Scientist: The site we want to bind is awkward. It sets positive arginines beside acidic residues, with patches of greasy surface and exposed backbone in between. A binder has to satisfy the charges without burying them badly, and still find something to pack on. The target is a DUF5348 domain-containing protein from Eubacteriales: MKQGTLFYDEKNKRYDFHYIDGNGGKRDYGGINCGEVFEFRLNEVWIPARVEMGIDRKWYLVGLPGLKLDGLEVRIE
The starting binder is a nanobody, a single antibody domain that binds mainly through three loops, CDR1 to CDR3: QVQLQESGGGLVQAGGSLRLSCAASGNTISNRNMGWYRQAPGKERELVAGINRFGPNYYADSVKGRFTISRDNAKNTVYLQMNSLKPEDTAVYYCAVDNPRSGSDPDFDFYWGQGTQVTVSS

Modelled complex:
């Protein structure tokens, strides 16, 4: 389980997050990709959502297109 | 490898309507993000209307309620219906298509048409 907090990486123009690996090491996920499904924590519930990039070159969650992504808790197996 | 050809531009009086078409060849445009950008002299190119593959259609605030984007997959064509045109809508209009893939670089370029001039006189 990789879990962290989304931030926008201005250099790579992708959202990313840090997580603690099984040995206690801090790792970068390495940037989100279109078509990936993560779980996002919304009001104490983990909600699966697919990430995509729009025609305006902004990232969004499928089904939640107006949701602000910065600071969302995110996890993936 | 998509080639885009815009048509339907021209000169129109304020309050009038135009319908722009963008015919695609080389690959199908179904299931792709697509849109219309415009560029007025001395201004940066701006997104006017778009169809997101998995999200709602996009419209710039300046055109909401007046412009409608649509797609005909059978004709491999995207349209922009422009109603209640204003002089500030004068620009070259460009059709754009992208193909965001799993693992794709977020800096991937759009395929662009050559543009079609829209001139709205007062």
């Amino acid at each position: 389980m990789k879990q962290g907090t989304l931030f926008y990486d201005e250099k790579n123009k992708r959202y990313d997050f840090h997580y603690i690996d099984g040995n206690g090491g801090k790792r970068d996920y390495g940037g989100i990709n279109c078509g990936e499904v993560f779980e996002f924590r919304l009001n104490e519930v983990w909600i699966p959502a697919r990430v995509e990039m729009g025609i305006d070159r902004k990232w969004y969650l499928v089904g939640l297109p107006g949701l602000k992504l910065d600071g969302l808790e995110v996890r993936i197996e | 490898q998509v080639q885009l050809q815009e048509s339907g531009g021209g000169l129109v009086q304020a309050g009038g309507s135009l319908r722009l078409s963008c015919a695609a060849s080389g690959n199908t445009i179904s299931n792709r993000n697509m849109g219309w950008y415009r560029q007025a002299p001395g201004k940066e190119r701006e997104l006017v209307a778009g169809i997101n593959r998995f999200g709602p259609n996009y419209y710039a605030d300046s055109v909401k309620g007046r412009f409608t984007i649509s797609r005909d997959n059978a004709k491999n064509t995207v349209y922009l219906q422009m109603n209640s045109l204003k002089p500030e809508d004068t620009a070259v209009y460009y059709c754009a298509v992208d193909n965001p893939r799993s693992g794709s670089d977020p800096d991937f370029d759009f395929y662009w048409g050559q543009g079609t001039q829209v001139t709205v006189s007062s």

Colleague: Residues are numbered sequentially along each chain, not by an antibody scheme. Nobody has measured any of this binding; the structures and the outcomes are all computed. On the target, the residues that matter include Arg14, Arg50, Glu52, Met53, Gly54, Ile55, Asp56, Arg57, Tyr60, Val62 and Pro65. The starting design is the first incumbent.

Scientist: Start in CDR3. Would p.Ser102Asp be a step backward for this binder?

Colleague: No, more like standing still, by the prediction, so the incumbent stays. Ser102 has no steady contact with the target, and neither does Asp102. A charge placed where it meets nothing probably has little to act on.

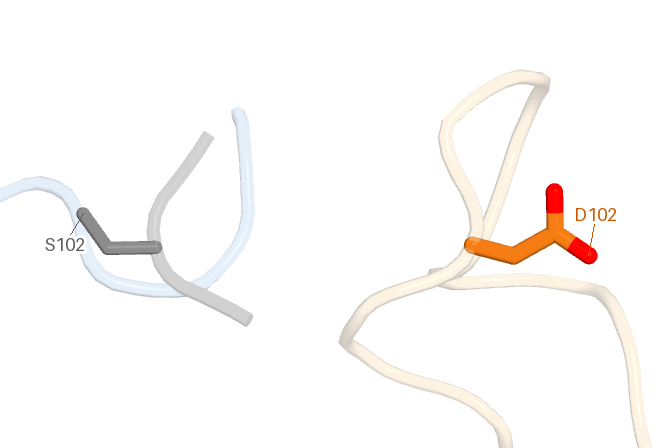
Close-up of p.Ser102Asp, with the old side chain gray, the new one orange and any target residues blue; no target residue is close enough to be drawn. Each close-up shows one of several predicted models, with close polar atoms joined by dashes; the text follows the consensus of the predictions, so the two can differ.

Scientist: Next, a pair. Briefly: p.Gly35Arg in CDR1 with p.Arg53Tyr in CDR2, and binding?

Colleague: Impairs it, and by a large predicted margin; the incumbent stays. Gly35 only grazes the target's Ile55, while the binder's Arg53 sits near the target's Arg50, like charge facing like. The variant's modelled pose is too uncertain to read new contacts from, so this result can't be divided between the two substitutions.

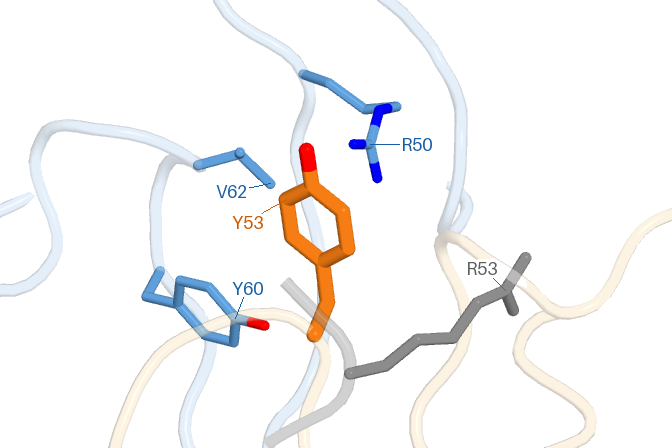
Close-up of p.Arg53Tyr, with the target's Arg50, Tyr60 and Val62.

Scientist: Could I trouble you to assess whether p.Gly35Lys plus p.Pro106Gln turns this binder into a better or a worse binder?

Colleague: A much worse binder, as predicted, and the incumbent stays. Pro106, in CDR3, packs against the target's Arg14 in the incumbent. Again the variant yields no pose worth trusting, so whether Gln106 keeps that contact is unknown, and the two changes can't be separated.

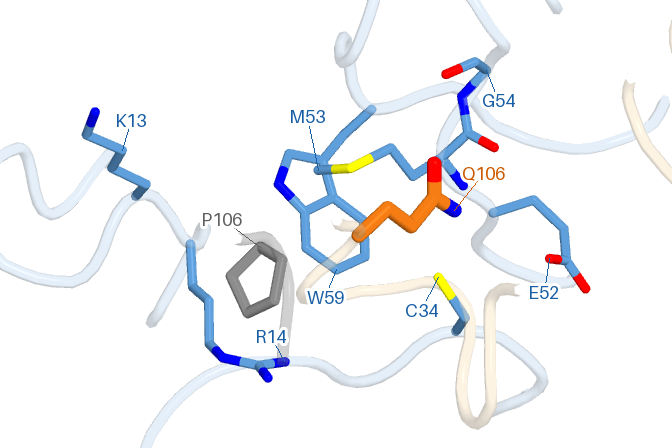
Close-up of p.Pro106Gln, the variant laid onto the earlier design's pose, with target residues including Arg14, Glu52, Met53 and Trp59.

Scientist: How is the thermodynamic favourability of binding affected by p.Gly103Ala, also in CDR3?

Colleague: It is predicted to be essentially unaffected, and the incumbent stays. Gly103 lightly touches the target's Arg14, Asn33 and Cys34; Ala103 keeps only a light touch on Asn33. One added methyl group at a loose contact is a small change, which may be why so little happens.

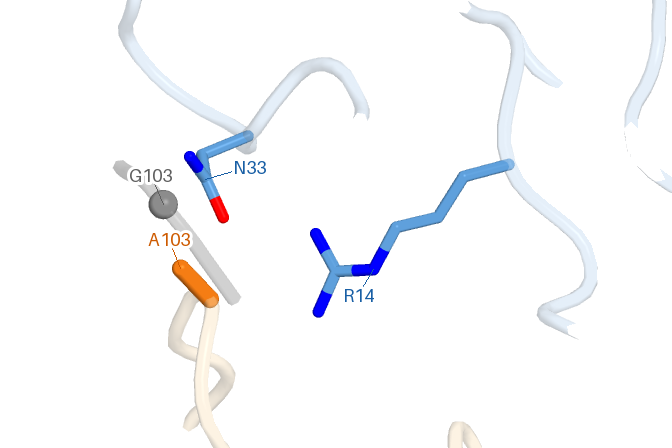
Close-up of p.Gly103Ala, the old binder laid onto the new pose, with the target's Arg14 and Asn33.

Scientist: Claim: the p.Gly35Glu, p.Ser102Ala variant is a better binder than the incumbent. Agree or disagree?

Colleague: Disagree; it is predicted to bind far worse, and the incumbent stays. Ser102 had no steady contact to lose, and Gly35 had only its brush with Ile55. The variant's pose is unreliable, so the contacts don't explain the drop. It is notable, though, that Gly35 has changed in all three of the large losses so far.

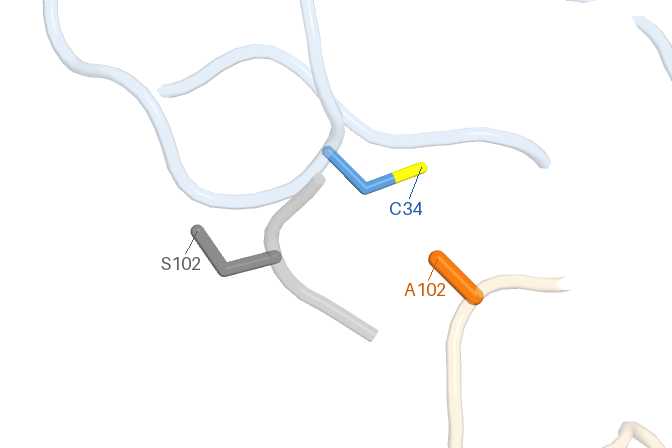
Close-up of p.Ser102Ala, the variant laid onto the earlier design's pose, with the target's Cys34.

Scientist: Then to CDR2. Give me a call on p.Asn52Asp: keep, cut, or indifferent?

Colleague: Cut; binding is predicted to worsen, and the incumbent stays. The side chain of Asn52 hydrogen-bonds to the backbone of the target's Ile55. Asp52 keeps that bond and packs on Gly54, but its negative charge now lies close to the target's Asp56, and that repulsion is a plausible cause. Elsewhere, the binder's Asp109 gains a salt bridge with Arg14, while Phe54 loses its backbone hydrogen bond to Tyr60 and Pro56 loses its packing on Pro65.

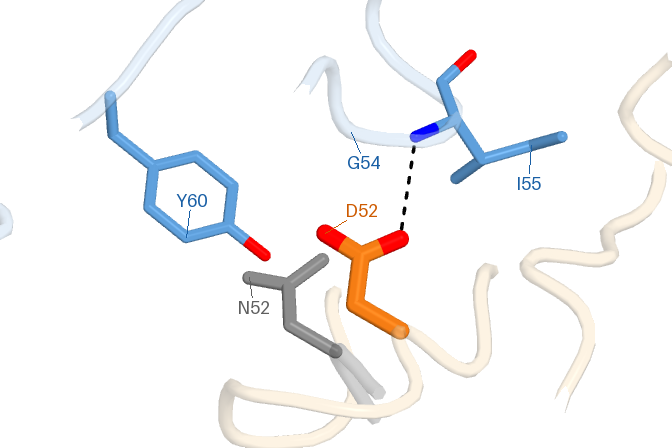
Close-up of p.Asn52Asp, with the target's Gly54, Ile55 and Tyr60.

Scientist: Let's isolate the CDR1 glycine. Would p.Gly35Arg, alone, be a step backward for this binder?

Colleague: Yes, predicted binding worsens greatly, and the incumbent stays. So this substitution is enough by itself for a large loss, although what Tyr53 contributed to the earlier pair remains unknown. No dependable pose comes out. One inference is that a long, charged side chain doesn't fit where glycine lies against Ile55.

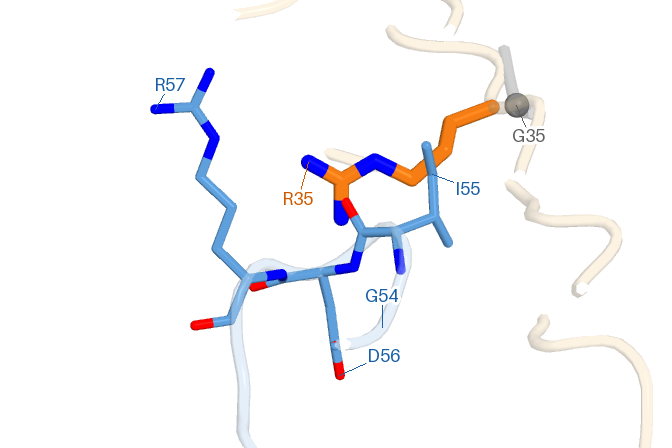
Close-up of p.Gly35Arg, the variant laid onto the earlier design's pose, with the target's Gly54, Ile55, Asp56 and Arg57.

Scientist: Perhaps the charge is the issue. Briefly: p.Gly35Phe and binding?

Colleague: Impairs it, again by a wide predicted margin, and the incumbent stays. Phe35 is uncharged and greasy, as Ile55 is, yet the model still can't place the complex with confidence. Size is therefore the likelier common problem: arginine, lysine, glutamate and phenylalanine are all far bulkier than glycine.

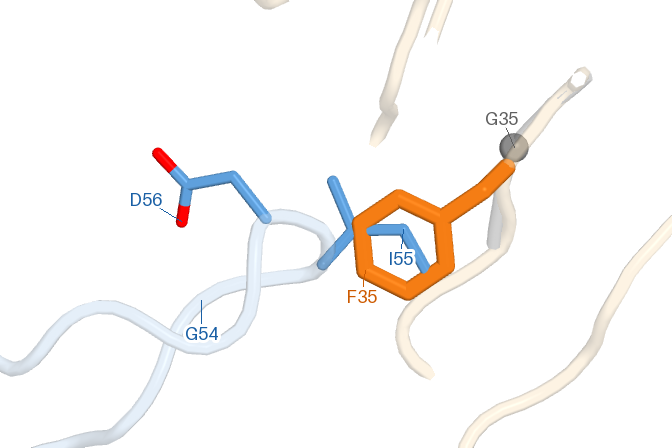
Close-up of p.Gly35Phe, the variant laid onto the earlier design's pose, with the target's Gly54, Ile55 and Asp56.

Scientist: Could I trouble you to assess whether p.Asn33Asp, in CDR1, turns this into a better or a worse binder?

Colleague: A worse binder, on the prediction, so the incumbent stays. The binder's Asn33 hydrogen-bonds through its side chain to the backbone of Met53 and packs on Gly54 and Ile55. Asp33 keeps only the packing on Ile55. The two side chains are nearly the same size, so the swap of a neutral amide for a negative charge is the likely culprit. Phe54 also loses its backbone hydrogen bond to Tyr60.

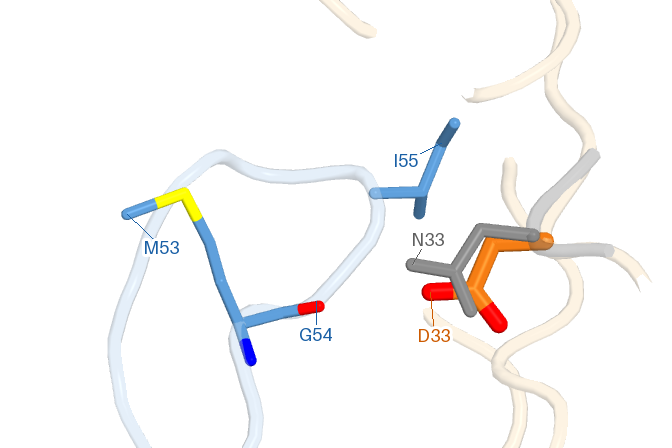
Close-up of p.Asn33Asp, with the target's Met53, Gly54 and Ile55.

Scientist: How is the thermodynamic favourability of binding affected by p.Asn52Met together with p.Phe108Met in CDR3?

Colleague: It is predicted to stay about the same, and the incumbent stays. Met52 gives up the hydrogen bond to Ile55 but packs on Ile55 and Asp56, while residue 108 goes from a faint touch on Met53 and Arg57 to nothing steady. The whole pose shifts: the binder's Asn33 now bonds to Tyr60, and Phe54 trades Arg50 and Glu52 for Pro65. Greasy packing may offset the lost bond, but the pair hides each change's share.

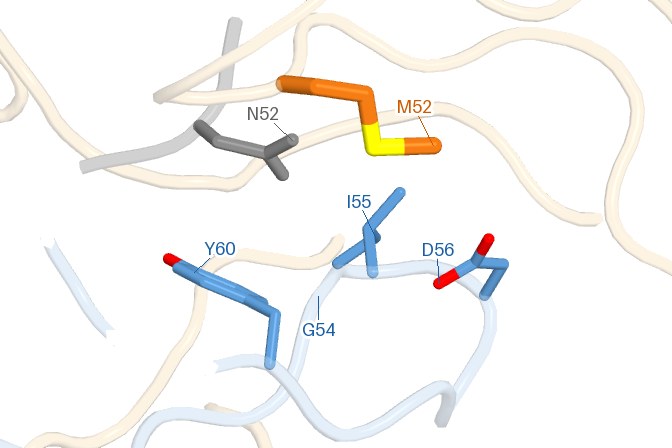
Close-up of p.Asn52Met, with the target's Gly54, Ile55, Asp56 and Tyr60.

Scientist: Claim: the variant with p.Gly50His in CDR2 and p.Asp109Ser in CDR3 is a better binder than the incumbent. Agree or disagree?

Colleague: Disagree; it is predicted to be far worse, and the incumbent stays. Gly50 grazes Ile55 and Asp109 grazes Arg57, so little contact was at stake in either place. With no trustworthy pose for the variant, the cause stays open, and so does which substitution matters more.

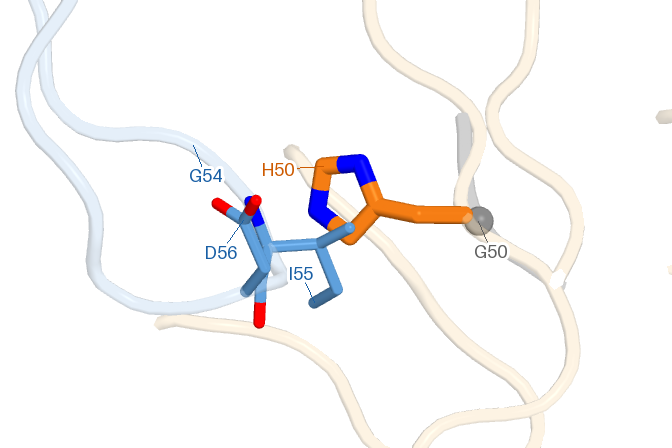
Close-up of p.Gly50His, the variant laid onto the earlier design's pose, with the target's Gly54, Ile55 and Asp56.

Scientist: Give me a call on p.Phe54Ala in CDR2: keep, cut, or indifferent?

Colleague: Keep; binding is predicted to improve, and this variant becomes the incumbent. Phe54 packs on Arg50, Glu52 and Val62, and its backbone bonds to Tyr60. Ala54 keeps the backbone bond and the packing on Val62, and leaves the two charged residues uncovered. A bulky aromatic ring over charged groups may have cost more than it returned.

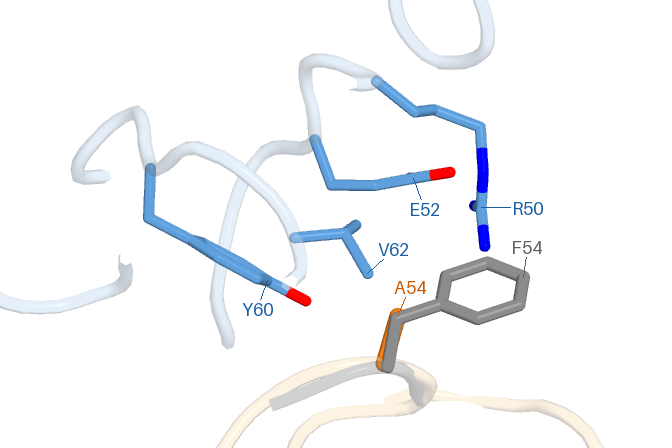
Close-up of p.Phe54Ala, with the target's Arg50, Glu52, Tyr60 and Val62.

Scientist: With Ala54 in place, would p.Pro100Trp in CDR3 be a step backward for this binder?

Colleague: No, a step forward by the prediction, and it is carried on as the new incumbent. The contacts don't say why. Neither Pro100 nor Trp100 holds a steady contact here, and the framework residue Tyr37 even loses its hydrogen bond to the backbone of Ile55.

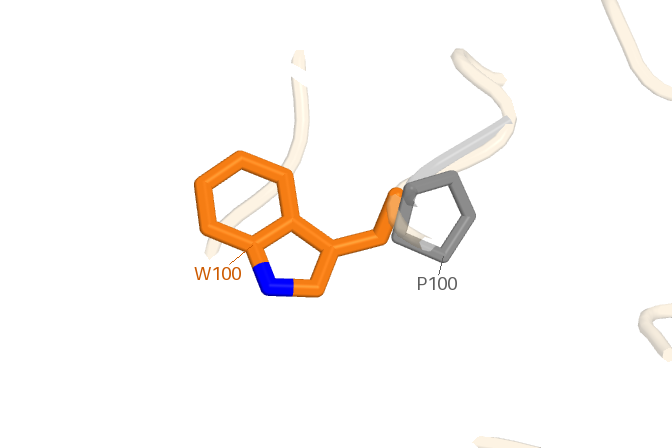
Close-up of p.Pro100Trp; no target residue is close enough to be drawn.

Scientist: Briefly: p.Gly55Val, in CDR2, and binding?

Colleague: Impairs it, with a large predicted loss, so the incumbent stays. Gly55 makes a backbone hydrogen bond to Tyr60. Val55 packs on Pro65 instead, the pose shifts, and the backbone bonds from both 55 and Ala54 to Tyr60 disappear, as does Pro56's packing on Pro65. Tyr37 regains its bond to Ile55, evidently without making up the difference. The bulkier side chain probably disturbs a tight stretch of loop.

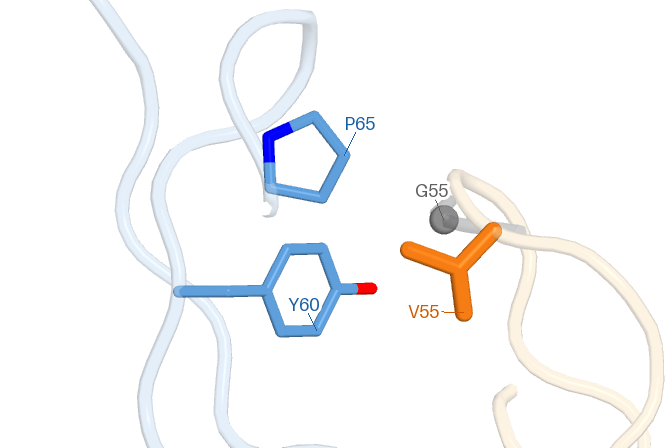
Close-up of p.Gly55Val, with the target's Tyr60 and Pro65.

Scientist: Could I trouble you to assess whether p.Ser104Lys plus p.Phe110Gln, both in CDR3, gives a better or a worse binder?

Colleague: A better binder, as predicted, and the pair joins the incumbent. The contacts don't account for it: Ser104's packing on the target's Asn33 vanishes, Phe110's packing on Ile55 and Arg57 fades to a light touch in Gln110, and Phe108 loses a backbone bond to Arg57. Neither substitution can claim the gain alone.

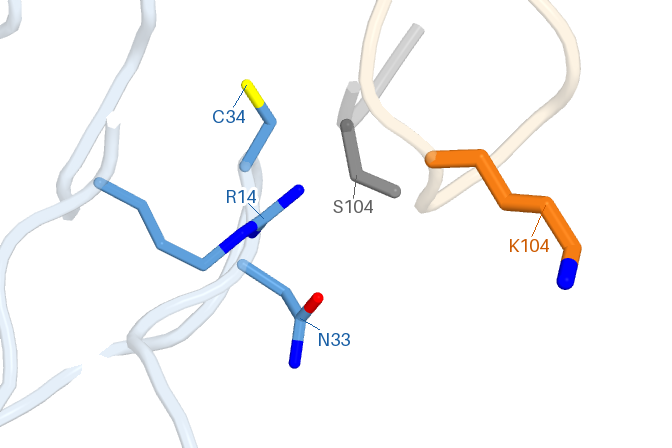
Close-up of p.Ser104Lys, with the target's Arg14, Asn33 and Cys34.

Scientist: How is the thermodynamic favourability of binding affected by p.Tyr58Lys in CDR2?

Colleague: It is predicted to go down, and the incumbent stays. Tyr58 packs on the target's Asp56; Lys58 hardly reaches it. Opposite charges might have been expected to help, so the lost aromatic surface seems to matter more.

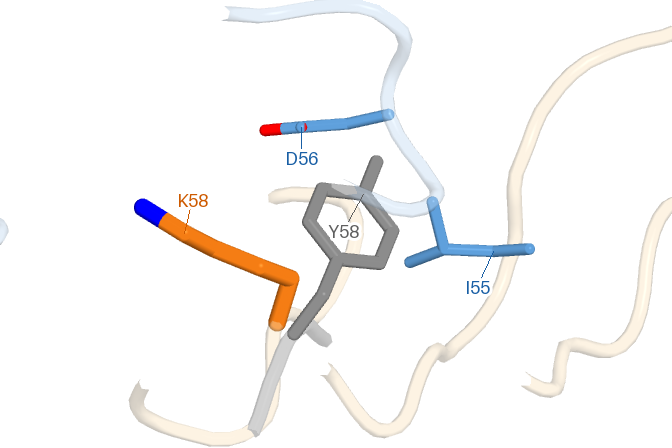
Close-up of p.Tyr58Lys, with the target's Ile55 and Asp56.

Scientist: Which design does that leave on top?

Colleague: The one carrying p.Phe54Ala, p.Pro100Trp, p.Ser104Lys and p.Phe110Gln, predicted to be far better than the start, with moderate confidence in its interface: QVQLQESGGGLVQAGGSLRLSCAASGNTISNRNMGWYRQAPGKERELVAGINRAGPNYYADSVKGRFTISRDNAKNTVYLQMNSLKPEDTAVYYCAVDNWRSGKDPDFDQYWGQGTQVTVSS

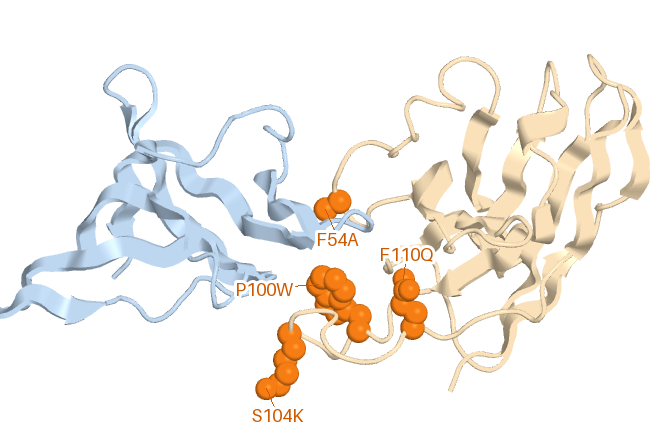
The whole final complex, target pale blue and binder pale orange, with the side chains that differ from the start as orange spheres.

Scientist: So what does this target want from a binder?

Colleague: The predictions favor a CDR2 that lies close. Position 54 does better small than aromatic, and 55 should stay glycine; both make backbone bonds to Tyr60. Pro56 packs on Pro65, and Tyr58 should stay aromatic over Asp56. In the final model Arg53 pairs with Glu52, though its replacement was never tested alone.

Asn33 and Asn52 suit the exposed backbone at Met53 and Ile55. A neutral side chain is favored over aspartate at both, and methionine at 52 was tolerated alongside a second change. Position 35 should stay glycine, since every larger residue tried there came with a large loss, two of them as single changes.

In CDR3, Asp98 pairs with Arg57, Trp100 packs on Cys34 and Pro106 on Met53 in the final model. Positions 102 and 103 look forgiving. Lys104 and Gln110 are favored only as a pair. Above all, avoid bulk at the close-fitting glycines and negative charge near Asp56.